# Minibinder variants against a MoaD/ThiS family protein

The target is a MoaD/ThiS family protein from the TACK group.

Target sequence: MKDMKLKFLGKPRELLGKELTIDLEDRVTLREIINTLPEEVQKLITDGKKFKMIVLINGVSAESKGGLEAEVGPEDEIIIMPEVGGGYSLFTLDRKE

Starting binder sequence: SPKKALMYFAFPVLFSAARRRVNYLRSLRKNGKITEEEFRRLVEQAWKKATDLMFEVQDFVEQ

The predicted pose of the binder on its target:
């Protein structure tokens, strides 16, 4: 298989859908892949220096593999999801937005 | 929407469960109960289980 998959949960999924397939011949950085996304989604994922969301490369944290400079390529699966471990407020549930 | 509330409830629970599992695995590695290779494999498995469930929840929410 020669395709890389980006899979999304939370707000990025609401904006871009569940999955994108990117046809890559060579390995590139995660920053380069994120730069191909709409600017609105880029801003959800990163501030340009650090992740604002959880990013997994084949089930492993991108932070442990170099962060934005982590190398990715064909046949990789990347999952992008909001960080939700900081306490989930009752106010958020009541809004149901 | 009532369906979207399920996601807001379920995602923190699934994420927290995965983090607790990973913390436990770190303890096992520090205590010499598992190897570095076993730790990496089990951590990948914990996150795969959590994310698989999160995808199922959001699939349901979006039906």
């Amino acid at each position: 298989m020669k395709d890389m998959k980006l899979k999304f949960l939370g707000k990025p999924r609401e904006l871009l859908g569940k999955e994108l397939t990117i046809d890559l011949e060579d390995r590139v950085t995660l920053r380069e892949i994120i730069n191909t996304l709409p600017e609105e989604v880029q801003k959800l994922i990163t501030d340009g220096k650090k992740f604002k969301m959880i990013v997994l490369i084949n089930g492993v944290s991108a932070e442990s593999k170099g962060g934005l400079e982590a190398e990715v390529g064909p046949e990789d699966e990347i999952i992008i999801m909001p960080e939700v471990g900081g306490g989930y407020s009752l106010f958020t549930l009541d809004r149901k937005e | 929407s009532p369906k979207k509330a399920l996601m807001y409830f379920a995602f923190p629970v699934l994420f927290s469960a995965a983090r607790r599992r990973v913390n436990y695995l770190r303890s096992l590695r520090k205590n010499g109960k598992i190897t570095e290779e076993e730790f990496r494999r089990l951590v990948e498995q914990a996150w795969k289980k959590a994310t698989d469930l999160m995808f199922e929840v959001q699939d349901f929410v979006e039906q």

All structures and outcomes here are computed rather than measured, with each mutation judged by how a prediction model scores the interface.

## 1. F55W

F55W, in the binder's second helix, is predicted to impair binding severely. The original phenylalanine lies against target Lys7, Phe8, Leu9, Lys18 and Ile79. Tryptophan loses Phe8 and Ile79, and binder Glu62 stops packing against target Arg13. The larger ring probably cannot settle as closely onto these strands. The starting design remains the running best.

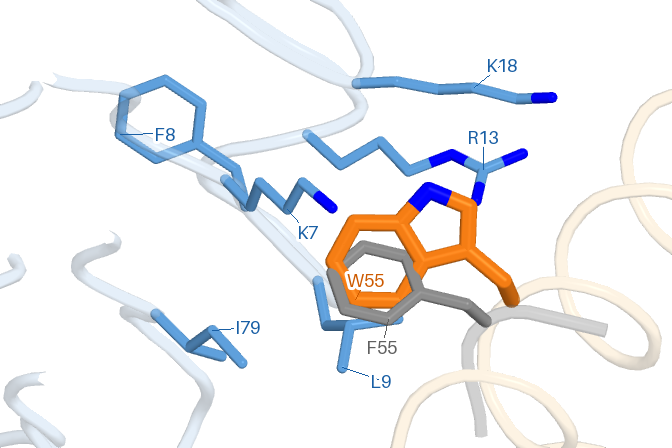
F55W, with the old side chain in gray, the new one in orange and target residues, including Phe8, Leu9 and Ile79, in blue. Each close-up shows one of several predicted models, with close polar atoms joined by dashes; the text goes by what most predictions agree on, which may be fewer bonds.

## 2. Y8I and F9Y

Together, Y8I and F9Y in the first helix leave predicted binding essentially unchanged. Binder position 8 trades target Tyr88 for Leu93, one nonpolar contact for another, while position 9 has no consistent partner with either ring. Neither mutation is kept.

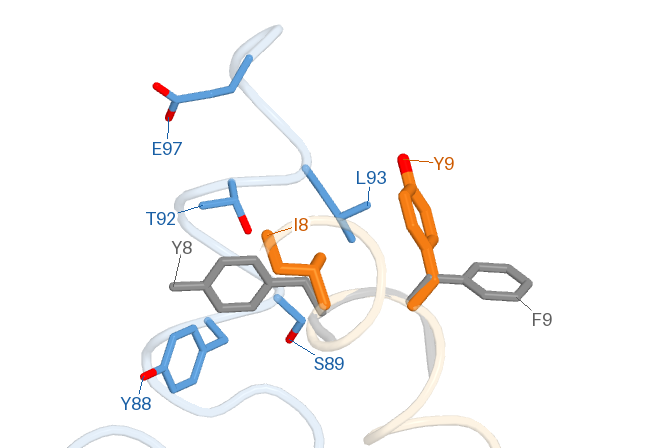
Y8I and F9Y, shown with target Tyr88 and Leu93.

## 3. K4Y, F9L and F11T

With K4Y, F9L and F11T in the first helix, the binder is far less likely to bind, by the model, and has no reliable placement. In the running best, binder Lys4 pairs with target Glu14 and hydrogen-bonds to the Glu97 backbone, binder Phe11 touches target Leu9, and binder Phe9 has no regular partner. Losing the charge or shrinking Phe11 could each explain the result.

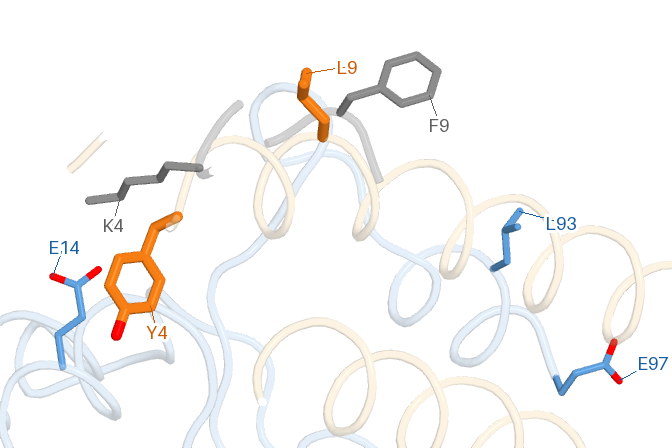
K4Y and F9L, shown with target Glu14, Leu93 and Glu97.

## 4. F11V, F55V and Q58R

The combination of F11V, F55V and Q58R, spanning both helices, is predicted to diminish binding sharply. The model cannot place this variant with confidence. The valines replace rings that both rest on target Leu9, and arginine replaces a glutamine that hydrogen-bonds to the target's Gly10 backbone and lies against Arg13. Lost nonpolar surface and repulsion from Arg13 are both plausible causes.

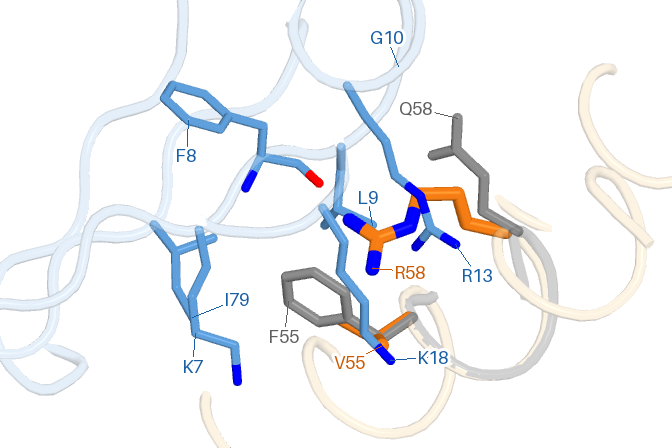
F55V and Q58R, laid onto the earlier design's pose, with target Leu9, Gly10 and Arg13.

## 5. F11L, F15Y and E62V

F11L and F15Y in the first helix, with E62V in the second, give a variant that is far inferior by the score. No dependable arrangement emerges. The mutations remove the ring on target Leu9, add a hydroxyl near the nonpolar target residues Ile54, Met81 and Val84, and eliminate a salt bridge to target Arg13. Their separate costs are unknown.

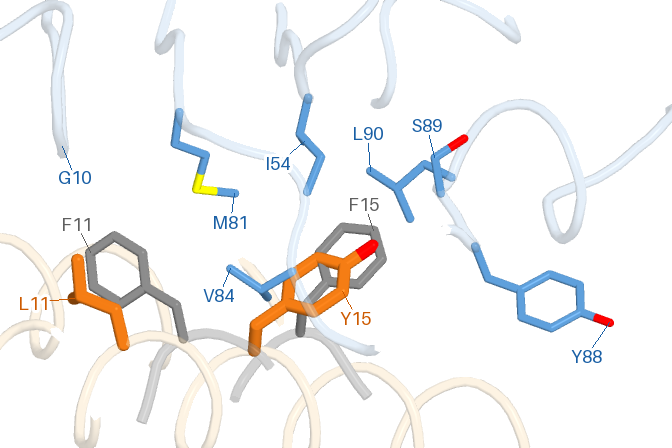
F15Y and F11L, shown with target Ile54, Met81 and Val84.

## 6. V22I and E44R

V22I in the first helix and E44R in the second are together predicted to improve binding. Binder Glu44 touches target Val60, whereas the longer arginine also reaches Gly59 in the same loop, and the binder shifts on the target. Position 22 has no consistent contact before or after. The added reach may help, but neither mutation is tested alone. This variant becomes the running best.

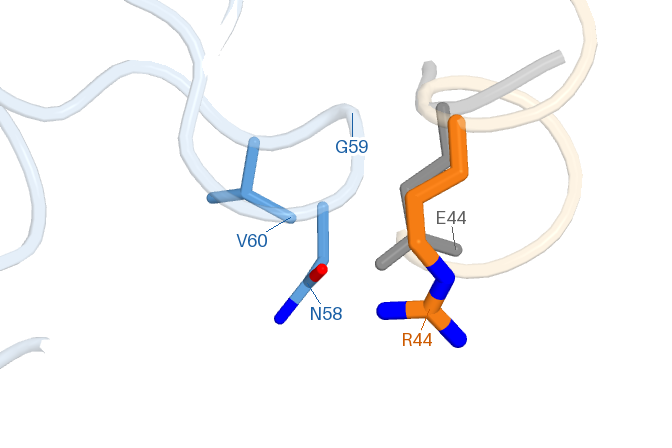
E44R, shown with target Asn58, Gly59 and Val60.

## 7. F15D

The model rates the binder less likely to bind with F15D in its first helix. Phenylalanine covers target Ile54 and Val84, but aspartate retains only Val84. Binder Pro12 also loses target Val84, and binder Arg44 loses Gly59. A short, charged side chain appears poorly suited to this hydrophobic patch, so Phe15 stays.

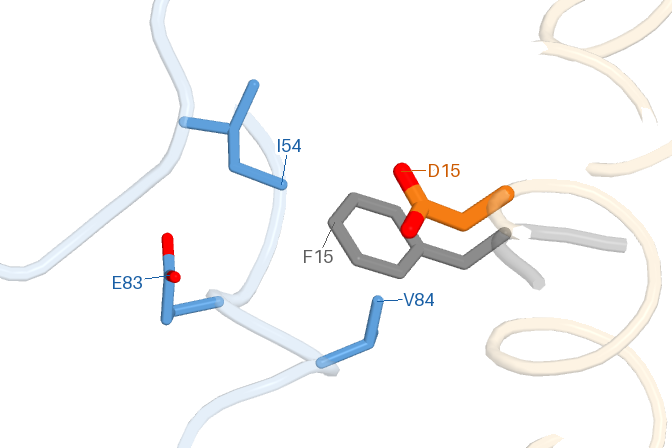
F15D, shown with target Ile54, Glu83 and Val84.

## 8. M7Y and F55E

Pairing M7Y in the first helix with F55E in the second is predicted to impair binding greatly. Binder Met7 only grazes target Glu14, while tyrosine hydrogen-bonds to it and rests on Gly10. Binder Glu55, however, merely brushes target Lys7, Leu9, Arg13 and Lys18, and binder Lys4 comes near the like-charged target Lys11. The loss of Phe55's close packing probably outweighs the tyrosine's new contacts.

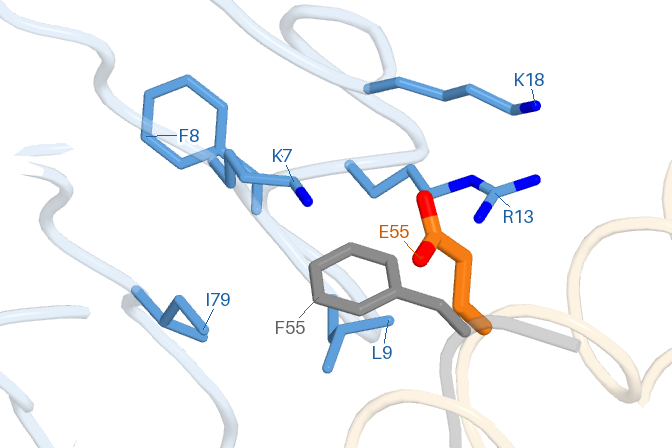
F55E, shown with target Lys7, Leu9, Arg13 and Lys18.

## 9. W47N and F55Y

By the score, the second-helix variant with W47N and F55Y is far inferior to the running best. Replacing binder Trp47 with asparagine keeps target Leu56 and adds a hydrogen bond to the Gly59 backbone, but gives up Met81. Binder Tyr55 retains only target Lys7 and Leu9, and the binder moves. Even an added hydroxyl may disturb the fit at 55, although the smaller residue at 47 could also be responsible.

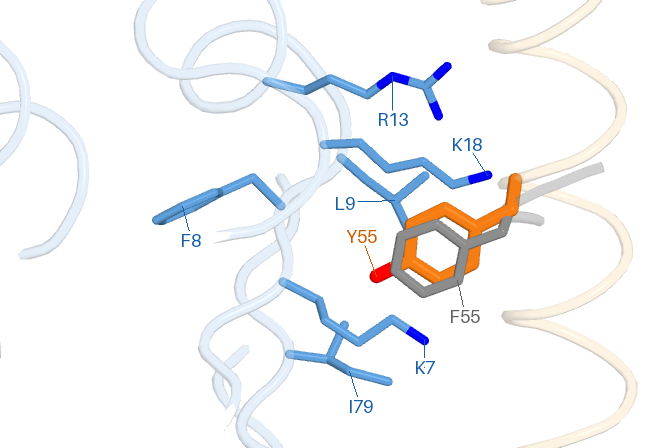
F55Y, shown with target Lys7, Phe8, Leu9, Lys18 and Ile79.

## 10. D59E and E62R

D59E and E62R, near the end of the second helix, are predicted to diminish binding drastically. The binder's position becomes uncertain. In the running best, binder Asp59 forms salt bridges with target Arg13 and Lys18, and binder Glu62 pairs with Arg13. D59E preserves the charge while E62R reverses it, making repulsion from Arg13 the likelier, though unproven, cause.

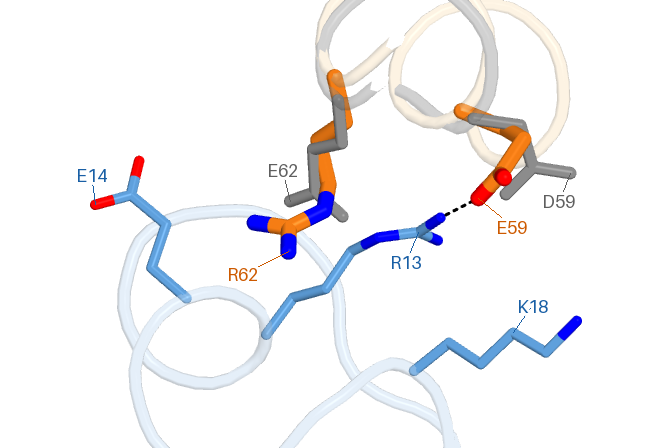
E62R and D59E, shown with target Arg13, Glu14 and Lys18.

## 11. Y8D and F55L

A variant carrying Y8D in the first helix and F55L in the second is much less likely to bind, by the model, which finds no trustworthy placement for it. Binder Tyr8 has no regular partner in the running best, so suspicion falls on position 55. Leucine is hydrophobic but lacks the flat ring that spreads from target Leu9 to Ile79. An effect of the new charge at 8 cannot be excluded.

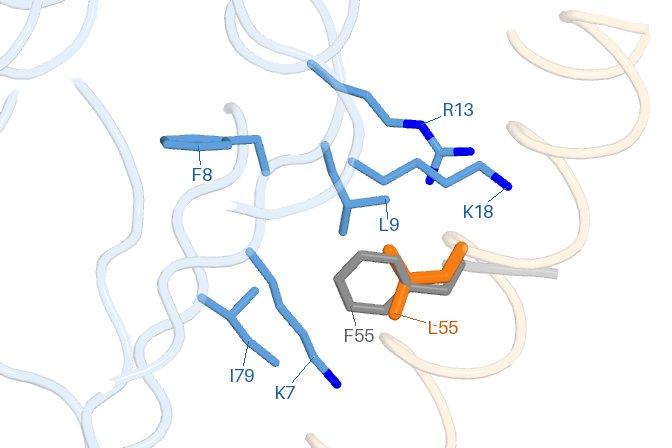
F55L, shown with target Phe8, Leu9 and Ile79.

## 12. A50L

A50L, in the second helix, is predicted to boost binding. Alanine has no consistent contact, and leucine only just reaches target Met81. More changes nearby: binder Phe15 gains target Glu83, binder Trp47 gains target Ile54, and binder Met54 gains target Met81. Meanwhile binder Phe11 loses target Leu9, and binder Phe55 loses target Phe8. Leucine may act indirectly, filling space and repositioning its neighbors. It joins the running best.

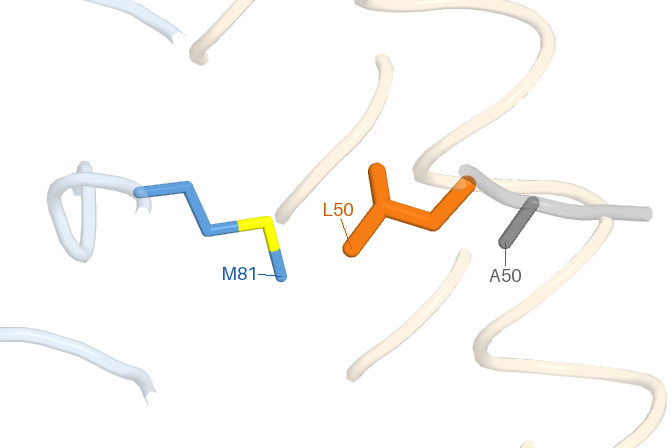
A50L, shown with target Met81.

## 13. R44E and W47K

With R44E and W47K in the second helix, the design is inferior by the score. Binder position 44 leaves target Gly59 and brings a negative charge close to target Asp94. Binder Lys47 pairs with Asp94 and touches Phe91, but abandons tryptophan's contacts with target Ile54, Leu56, Met81 and Leu90. Binder Thr51 also loses target Ile79. The salt bridge and some new packing elsewhere apparently cannot offset the repulsion and the missing ring.

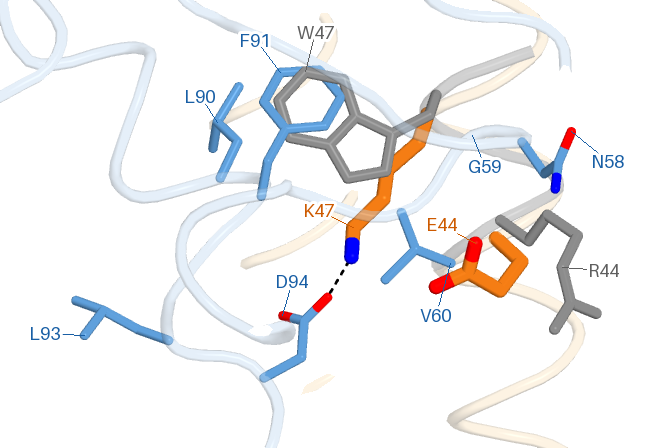
W47K and R44E, shown with target Gly59, Leu90, Phe91 and Asp94.

## 14. F55M and Q58H

The model predicts that F55M and Q58H, both in the second helix, impair binding heavily. Histidine preserves the glutamine's contacts with the target's Gly10 backbone and Arg13, and adds Leu9. Methionine keeps target Lys7 and Leu9 but loses Lys18 and Ile79, while binder Glu62 no longer packs against Arg13. Binder Arg44 gains a hydrogen bond to the target's Asn58 backbone. The reduced coverage at 55 looks the more probable cause.

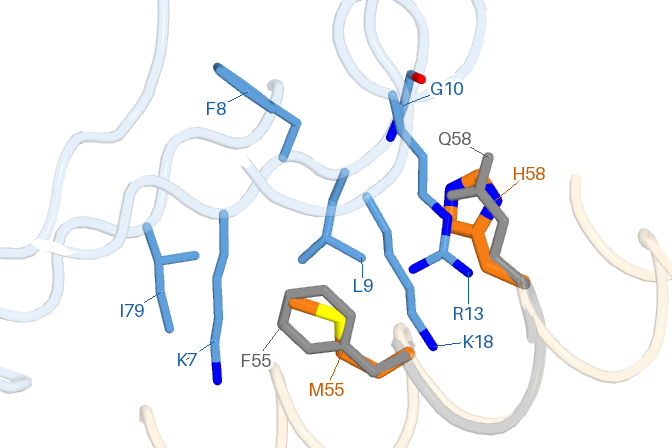
F55M and Q58H, shown with target Leu9, Gly10, Arg13, Lys18 and Ile79.

## 15. F55D

On its own, F55D in the second helix is predicted to diminish binding. Aspartate exchanges the ring's packing on target Lys7, Leu9, Lys18 and Ile79 for a salt bridge to Arg13, and binder Thr51 picks up target Leu9. These gains may explain why the drop is milder than in the other variants at 55, though backgrounds and accompanying mutations differ. Phe55 is retained.

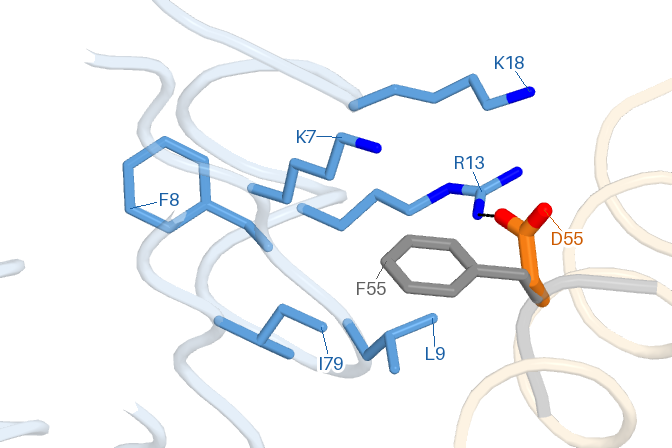
F55D, shown with target Leu9, Arg13, Lys18 and Ile79.

## 16. F11W, P12R and W47F

F11W and P12R in the first helix, combined with W47F in the second, are predicted to improve binding. Binder Phe11 touches only target Val84, whereas tryptophan also spans Leu9, Gly10 and Pro82. Binder Arg12 keeps proline's contact with Val84 and should suit a helix better.

Binder Phe47 gives up target Ile54, Leu56 and Met81 and lies along Leu90, Phe91, Thr92 and Leu93 in the target's C-terminal tail. Binder Phe15 loses target Glu83 but gains Gly87 and Phe91. Broader nonpolar coverage plausibly explains the result, though no single mutation can be credited. All three enter the running best.

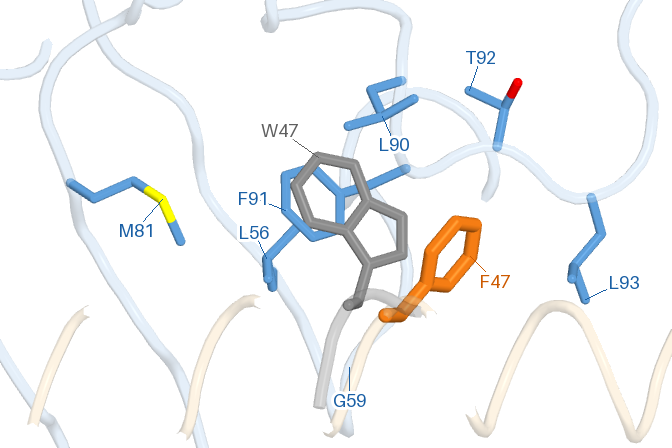
W47F, shown with target Leu56, Met81, Leu90, Phe91 and Leu93.

## 17. W11F, F15M and T51V

Introducing W11F and F15M in the first helix and T51V in the second makes the design less likely to bind, by the model. Binder Phe11 retains only target Pro82, and binder Met15 only Val84, letting go of target Ile54, Gly87, Leu90 and Phe91. Binder Val51 keeps target Ile79 but swaps Phe91 for Met81, and binder Val43 and Arg44 lose Leu93. The smaller side chains at 11 and 15 seem to cover the loop and tail less well.

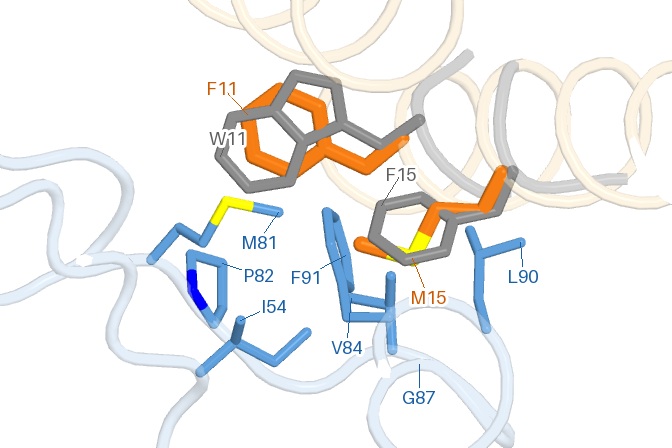
F15M and W11F, shown with target Ile54, Pro82, Val84 and Phe91.

## 18. K4H, R44Y and M54F

K4H in the first helix, with R44Y and M54F in the second, yields a variant that is inferior by the score. Binder His4 replaces the salt bridge to target Glu14 with a hydrogen bond. Binder Tyr44 keeps target Leu93 and adds Val60, and binder Phe54 touches target Leu9 and Met81 just as methionine does. Binder Phe15, however, loses target Ile54 and Phe91. The lost charge pair or crowding by the new rings could be responsible.

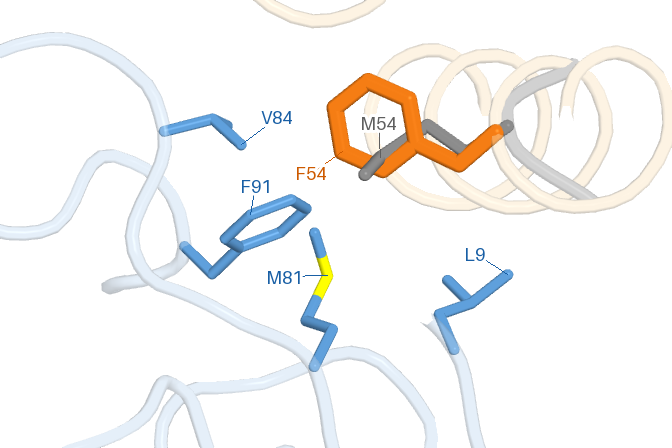
M54F, shown with target Leu9, Met81, Val84 and Phe91.

## 19. K30N

K30N, in the first helix, has no appreciable effect on predicted binding. Lysine forms a salt bridge with Glu97, the target's last residue, while asparagine finds no lasting partner. A charge pair at a presumably mobile chain end seems to contribute little. The running best keeps Lys30.

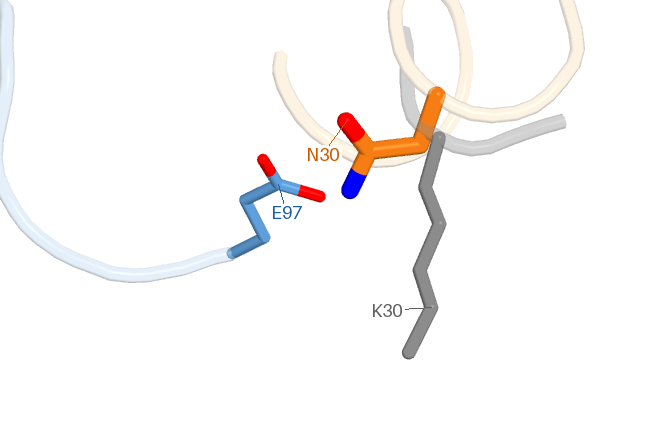
K30N, shown with target Glu97.

## The final design

The best design overall is variant 16, which carries F11W, P12R, V22I, E44R, W47F and A50L. It is far superior to the start by the score, and its interface is predicted with confidence.

Final binder sequence: SPKKALMYFAWRVLFSAARRRINYLRSLRKNGKITEEEFRRLVRQAFKKLTDLMFEVQDFVEQ

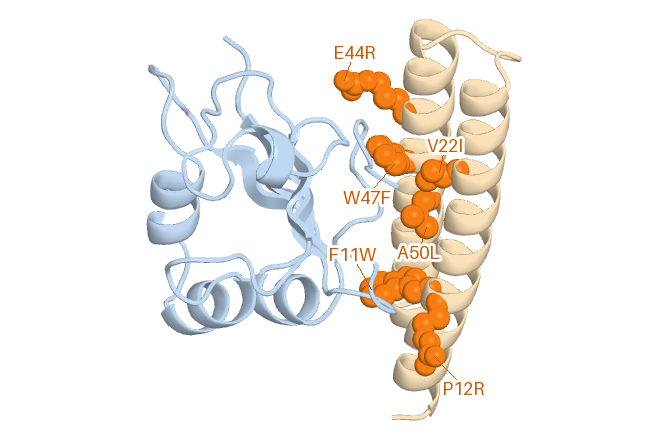
The final complex, with the target in pale blue, the binder in pale orange and side chains that differ from the start as orange spheres.

## What this target wants from a binder

The predictions favor phenylalanine at binder position 55, lying across target Lys7, Phe8, Leu9, Lys18 and Ile79. Every variant replacing it fares worse, whether the substitute is aromatic, aliphatic or acidic, although only tryptophan and aspartate are tested alone.

They also favor a broad hydrophobic surface. Binder Trp11 covers target Leu9, Gly10, Pro82 and Val84, while binder Phe15 links target Ile54 to Val84 and the tail. Binder Phe47 follows the tail from Leu90 to Leu93, supported by Leu50 and Thr51 on target Phe91. Binder Met54 rests on target Leu9 and Met81.

Around this surface, the favored design has complementary polar groups: binder Asp59 and Glu62 toward the basic patch of target Arg13 and Lys18, binder Gln58 at the target's Gly10 backbone, and binder Lys4 at target Glu14. Evidence for these comes only from combined mutations. Binder Lys30 appears dispensable, and positions 8 and 9 tolerate the isoleucine and tyrosine pair.

The predictions argue against trading the rings at binder positions 15, 47 and 55 for charged side chains, even when a salt bridge forms. They also suggest avoiding small residues at 11, positive charge facing target Arg13 and negative charge beside target Asp94.